Q: The target is a fungal EthD domain-containing protein: MSFNLLILYACHDDAKFDMQYYLHVHMPLVERYWRPAGLLGWKVIEFGAHHQSGDYAGCPPPRIANLMTWEDEESYCAASKGPGASEICADAMTFSNRKPIFITGTTVDMG

The starting design is an 83-residue minibinder: MRISQEELERLFRLHASGSPEDREELADVQAELIERKFPGYDFDSGLWSRQFHFGMSDEEIEAFAAPIRRRLAERRARRAAAQ

Predicted structure:
């Protein structure tokens, strides 16, 4: 079963995120190291502000998410400790002024 | 702030190189982009070097992040002195 990393970038009022750098510089870097290591694909989602409810007062919803799908959990874990991982992690300060949130999980079913 | 085509091509070359000299140049370009995009934002908190990977040490991440932060601080000092 595939394994997922969901990366969330915060949407606080002072949050900034450079989508052009992310898509054209950061993701090619990620693919260079992680495609050979079991990364199957990724999907970047930008959320609209007007579609957010007021129930988020203590925990603002993210503005951007990236759902990254891996062959399996072992491939993800090895890649996260493998070649390029430290460079990928450090590159985040170049496109985001807020720390991302990482959530992992196994695919249960698909529609 | 959009990345110019020249900057994009330069970043592709530097990311692909792997040489120590090109890694240093990459850190300088990254610092320039950070100051342009996030003027005044303080990345010295150390919190940015954590929580990407369960087993990765802060030292491993800092090896890539520290050159960027050093160059960013230098650029900010020059900007402050020029004002």
């Amino acid at each position: 079963m595939s394994f997922n990393l969901l990366i969330l970038y915060a949407c606080h009022d002072d949050a900034k995120f450079d989508m052009q750098y992310y898509l054209h510089v950061h993701m090619p870097l990620v693919e260079r190291y992680w495609r050979p290591a079991g990364l199957l694909g990724w999907k970047v989602i930008e959320f609209g502000a007007h579609h957010q409810s007021g129930d988020y007062a203590g925990c603002p919803p993210p503005r951007i998410a990236n759902l990254m799908t891996w062959e399996d959990e072992e491939s993800y874990c090895a890649a996260s400790k493998g070649p390029g991982a430290s460079e990928i992690c450090a590159d985040a300060m170049t496109f985001s002024n807020r720390k991302p949130i990482f959530i992992t999980g196994t695919t249960v079913d698909m529609g | 702030m959009r990345i110019s085509q020249e900057e994009l091509e330069r970043l592709f070359r530097l990311h692909a190189s792997g040489s120590p000299e090109d890694r240093e140049e990459l850190a300088d370009v990254q610092a320039e982009l950070i100051e342009r995009k996030f003027p005044g934002y303080d990345f010295d908190s150390g919190l940015w070097s954590r929580q990407f990977h369960f087993g990765m040490s802060d030292e491993e991440i800092e090896a890539f992040a520290a050159p960027i932060r050093r160059r960013l601080a230098e650029r900010r000092a020059r900007r402050a002195a020029a004002q």

Where do the two meet?

A: The binder's first helix lies against target Y21, H24, V25 and L29. Its second helix and the long loop after it cover target K16, D18 and much of the stretch from S80 to F102, where its third helix also rests. All structures and outcomes here are computed, not measured. Each step makes swaps in the baseline, the best design so far.

Q: What happens with Q30L and F43M?

A: A large predicted loss. Binder Q30, in the second helix, hydrogen-bonds to target D91 and rests on T94, while loop residue F43 lies against target M93 and N97. The variant has no reliable placement. Leucine cannot make that hydrogen bond, which may matter, but either swap could be responsible.

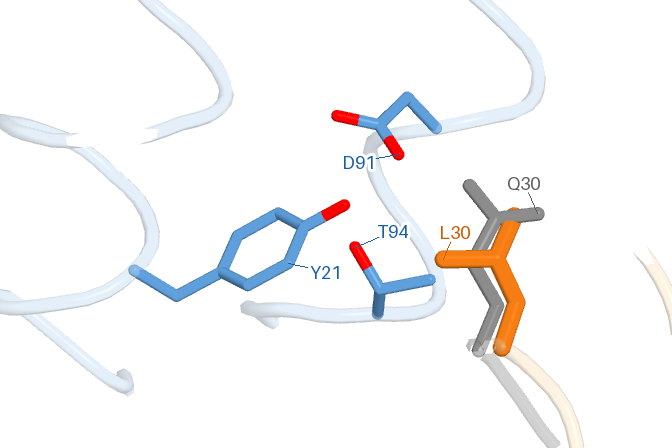
Q30L is shown with target Y21, D91 and T94, with the old side chain gray, the new one orange and the target's residues blue. Here and below, any dashes link polar atoms that lie close in one sampled model; the description keeps to bonds found in a majority of the models.

Q: How about L11I, L26F and K37R?

A: The predicted loss is again large. Binder L11 sits against target Y21 and V25, and binder L26 only grazes target E87. Binder K37 forms a salt bridge with target D18 and a hydrogen bond to the T94 backbone. The swaps preserve hydrophobicity or charge, so shape may be the trouble, though the new pose is too uncertain to tell.

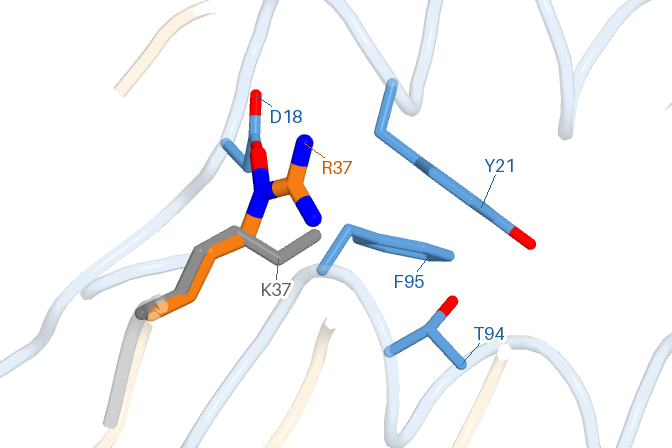
K37R is shown with target D18, Y21, T94 and F95.

Q: And Q30S, K37A and F52W?

A: These bring a large predicted loss, with no dependable pose. Serine and alanine probably cannot keep the links to target D91 and D18. Tryptophan also adds bulk where binder F52 meets target W34, C89 and F102.

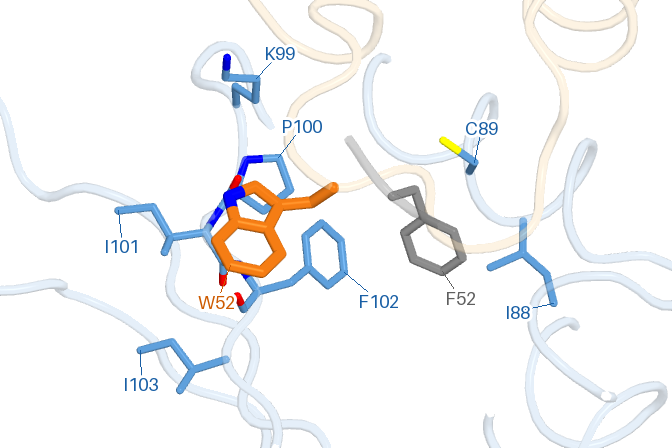
F52W is overlaid on the baseline pose near target C89, K99 and F102.

Q: What do K37N and Y41P do?

A: The prediction is essentially unchanged, so the baseline stays. Binder N37 hydrogen-bonds to target D18 in place of the salt bridge. In the loop, proline gives up the tyrosine's packing and backbone bond with target N97. Neither the salt bridge nor that loop contact seems indispensable.

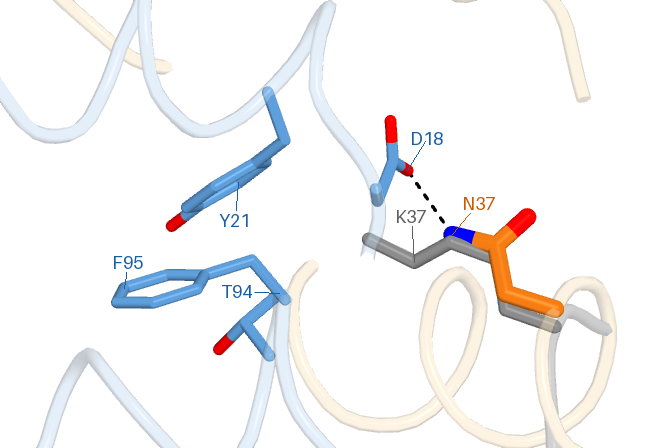
K37N appears beside target D18, Y21, T94 and F95.

Q: What about H15R with F52Q?

A: No clear predicted gain or loss, and neither is kept. In the first helix, binder R15 still touches target L29 and forms salt bridges with E87 and D91. Binder Q52 loses the phenylalanine's hydrophobic contacts. The effects may cancel, or both may be small.

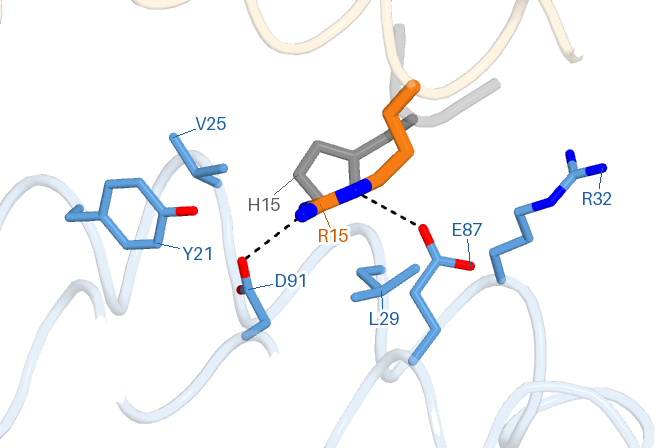
H15R is shown with target L29, R32, E87 and D91.

Q: Suppose the swaps are Q30V, Y41A and F52Q?

A: The result is a large predicted loss, and the binder cannot be placed with confidence. F52Q and the removal of the Y41 ring are tolerated in other combinations, so suspicion falls on Q30V. Valine cannot hydrogen-bond to target D91, and its branching suits a helix poorly.

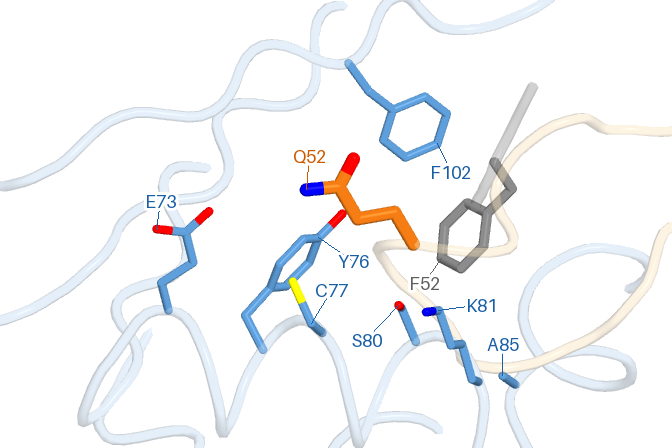
F52Q is overlaid on the baseline pose near target Y76, S80 and F102.

Q: How do R2S, L8R and M56L fare?

A: They give a predicted gain and become the baseline. Binder S2 largely withdraws from target Q20, while binder R8 keeps the leucine's contact with target H24. Loop residue L56 holds target A85 and S86 and also reaches K81, and binder F54 now meets target C89. A snugger loop is plausible, but the step isolates no single swap.

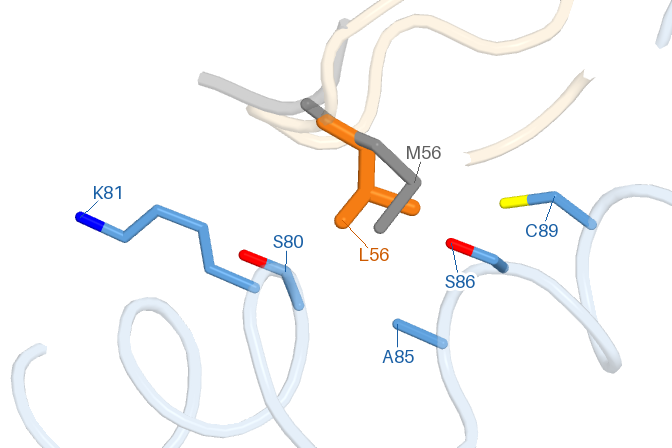
M56L is shown with target S80, K81, A85, S86 and C89.

Q: What comes of F38M, Q51S and L56F?

A: A predicted loss. Binder M38, just past the second helix, keeps target K16, S96 and N97 but loses F95. Binder S51 still touches target K99, and binder F56 adds target S80. Elsewhere, hydrogen bonds to target E87 and S86 disappear. The flat ring at 38 may fit better than a flexible chain.

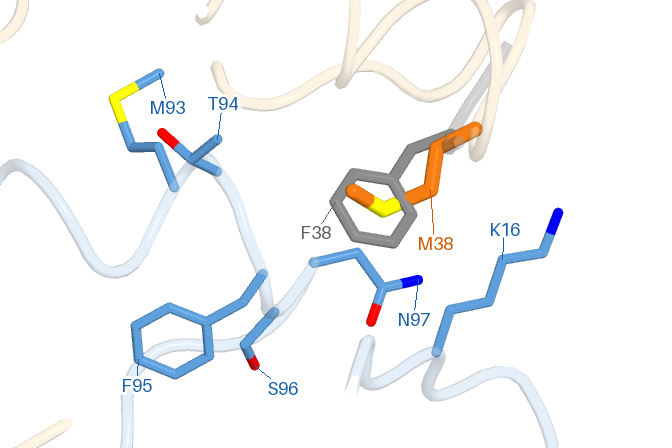
F38M appears with target K16, F95, S96 and N97.

Q: And I34Q, F38Y and L56Q?

A: Here the predicted loss is large. Binder Q34 keeps target M93 but loses T94. Binder Y38 retains the ring's contacts and bonds to the target F95 backbone, while binder Q56 bonds to target S86 and the S80 and K81 backbones. These added contacts do not explain the outcome. One possibility is that pulling polar groups out of water costs more than their hydrogen bonds repay.

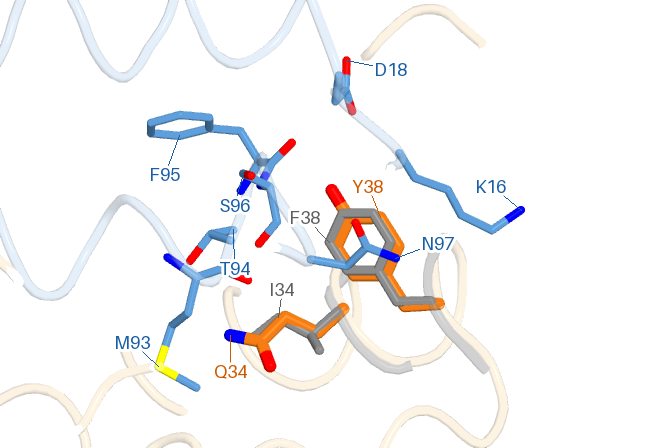
F38Y and I34Q are shown with target K16, M93, T94, F95 and N97.

Q: What about Y41H, S49A and Q51H?

A: This step yields a predicted gain, and all three loop swaps carry forward. Binder H41 keeps the tyrosine's packing and backbone bond with target N97. Position 49 has no stable contact before or after. Binder H51 only brushes target K99, P100 and F102, where glutamine rests on K99. Binder I68 gains contact with target M93, but the contacts offer no clear cause.

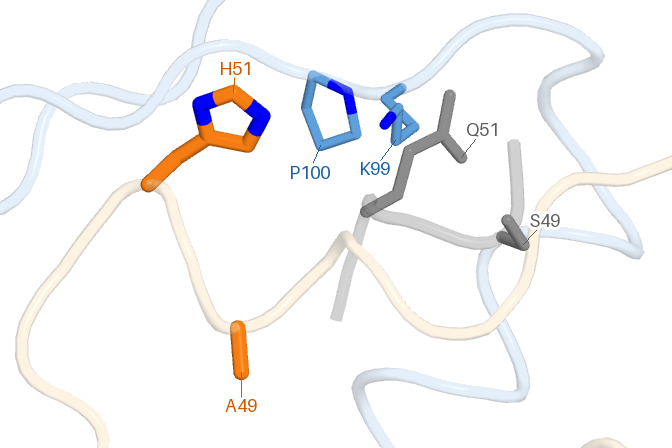
Q51H and S49A are shown near target K99 and P100, with the old binder overlaid on the new pose.

Q: What follows from H15V and F54L?

A: The pair produces a predicted loss. Binder V15 still touches target L29 and bonds through its backbone to R32, but lacks the histidine's hydrogen bond to target E87. Binder L54 loses the ring's contacts with target S80 and C89. Either change could contribute.

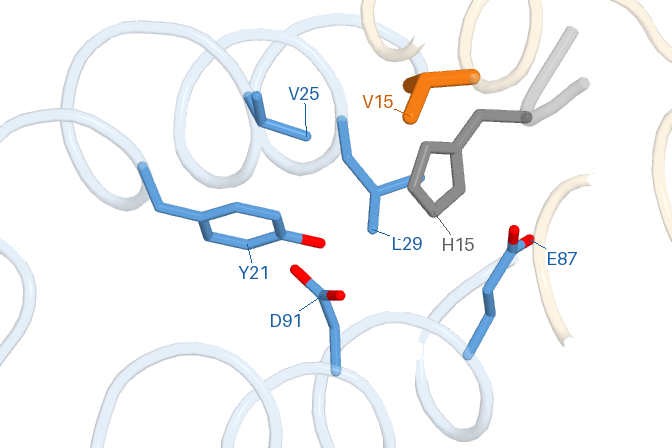
H15V appears with target Y21, V25, L29, E87 and D91.

Q: How about F38N and W48E?

A: A large loss is predicted. Binder W48 spreads across target A92, M93, R98, K99 and P100, whereas glutamate finds no lasting contact despite the nearby positive charges. Binder N38 keeps target K16 and N97 but loses F95 and S96. This surface seems to reward broad rings.

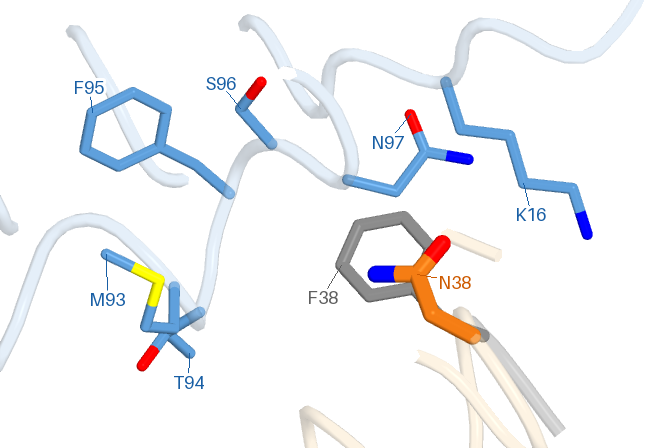
F38N is shown with target K16, F95, S96 and N97.

Q: And H41N with L47N?

A: The prediction holds about level, so the baseline stands. Binder N41 makes the same contacts with target N97 as histidine, so a ring appears unnecessary there. Binder N47 loses the leucine's contact with target K99, while binder A49 picks up target C89.

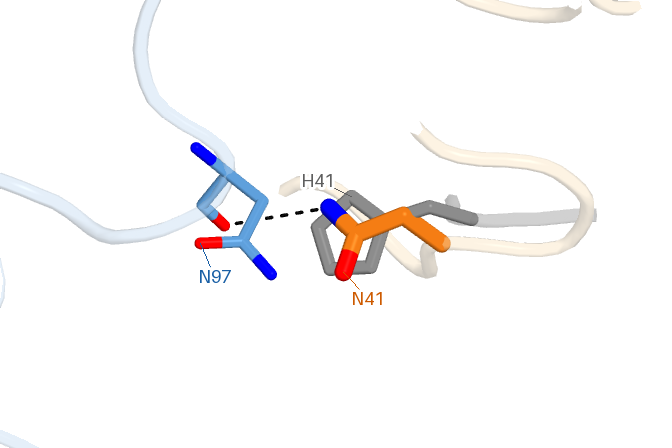
H41N is shown beside target N97.

Q: What do F12V and K37N do?

A: Together they make a predicted gain and join the baseline. In the first helix, binder F12 rests on target P28, whereas valine only skims target H24, V25 and R32. Binder N37 trades the salt bridge for a hydrogen bond to target D18 and keeps the T94 backbone bond. Binder H15 gains hydrogen bonds to target Y21 and D91. The smaller residue at 12 may let the helix settle, but K37N, neutral earlier alongside Y41P, may also contribute.

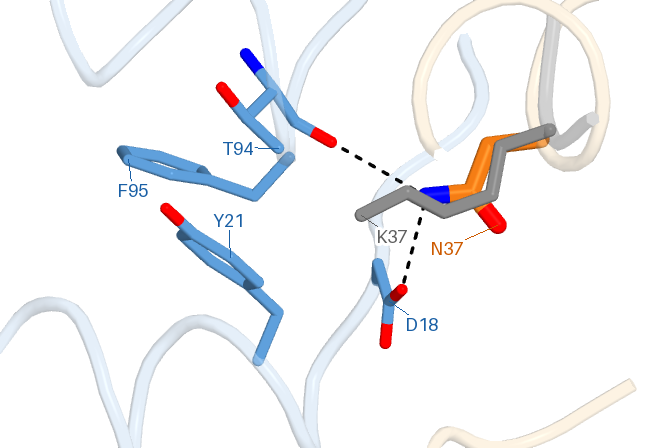
K37N is drawn with target D18, Y21, T94 and F95.

Q: What happens with R8W, N37W and W48Q?

A: They cause a large predicted loss, leaving no trustworthy pose. In the baseline, binder R8 hydrogen-bonds to target Q20, and binder N37 to target D18. Tryptophans may disrupt both links, while glutamine at 48 removes the broad ring lying against target M93 and its neighbors.

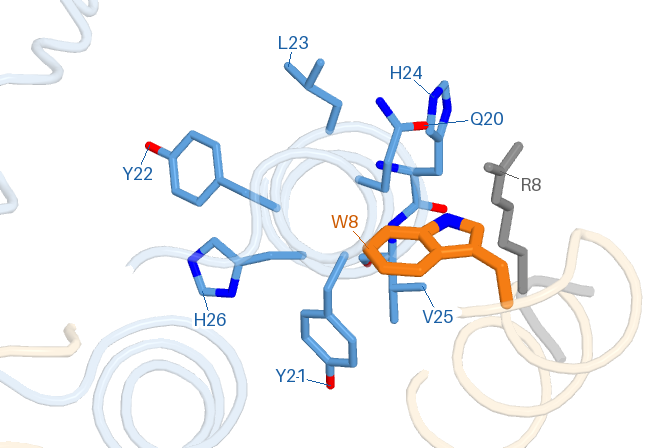
R8W is overlaid on the baseline pose near target Q20, Y21, H24 and V25.

Q: And E21A with F54S?

A: There is little predicted change, and neither is kept. Binder position 21, in the second helix, has no persistent target contact either way. Binder F54 touches target F102 in this baseline, and serine touches target S80 instead. That ring seems dispensable, which points toward H15V in the earlier loss with F54L.

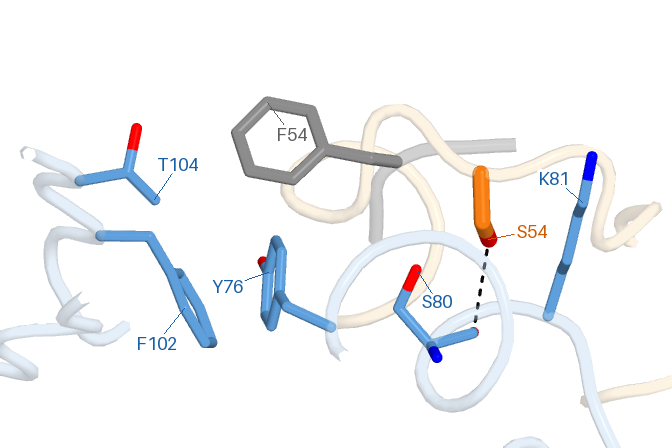
F54S appears with target Y76, S80, K81, F102 and T104.

Q: Which design comes out best overall?

A: The one carrying R2S, L8R, F12V, K37N, Y41H, S49A, Q51H and M56L, a large predicted gain over the start with a confidently modelled interface: MSISQEERERLVRLHASGSPEDREELADVQAELIERNFPGHDFDSGLWARHFHFGLSDEEIEAFAAPIRRRLAERRARRAAAQ

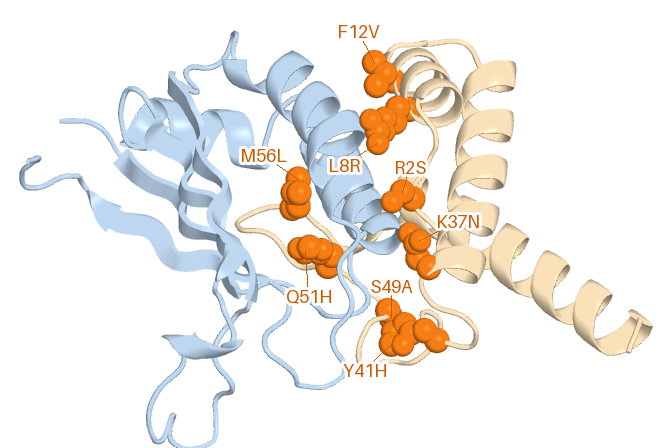
The whole final complex is shown with the target pale blue, the binder pale orange and the side chains that differ from the start as orange spheres.

Q: What does this target want from a binder?

A: The swaps come in groups, so each position's preference is an inference. The predictions favor hydrogen-bonding side chains facing the target's acids: binder H15 at target E87 and D91, binder Q30 at target D91, and binder N37 at target D18. A positive charge seems optional at 15 and 37.

They also favor hydrophobic cover around those bonds. Binder L11, L33 and I34 cover target Y21, V25, M93 and T94, the rings of binder F38, F43 and W48 line the target stretch from A92 to K99, and binder L56 sits against target K81, A85 and S86. Binder positions 41, 47, 52 and 54 look more forgiving.

The predictions argue against replacing Q30, putting valine at 15, removing the ring at 38 or 48, or making 34 and 56 polar, even when new hydrogen bonds appear.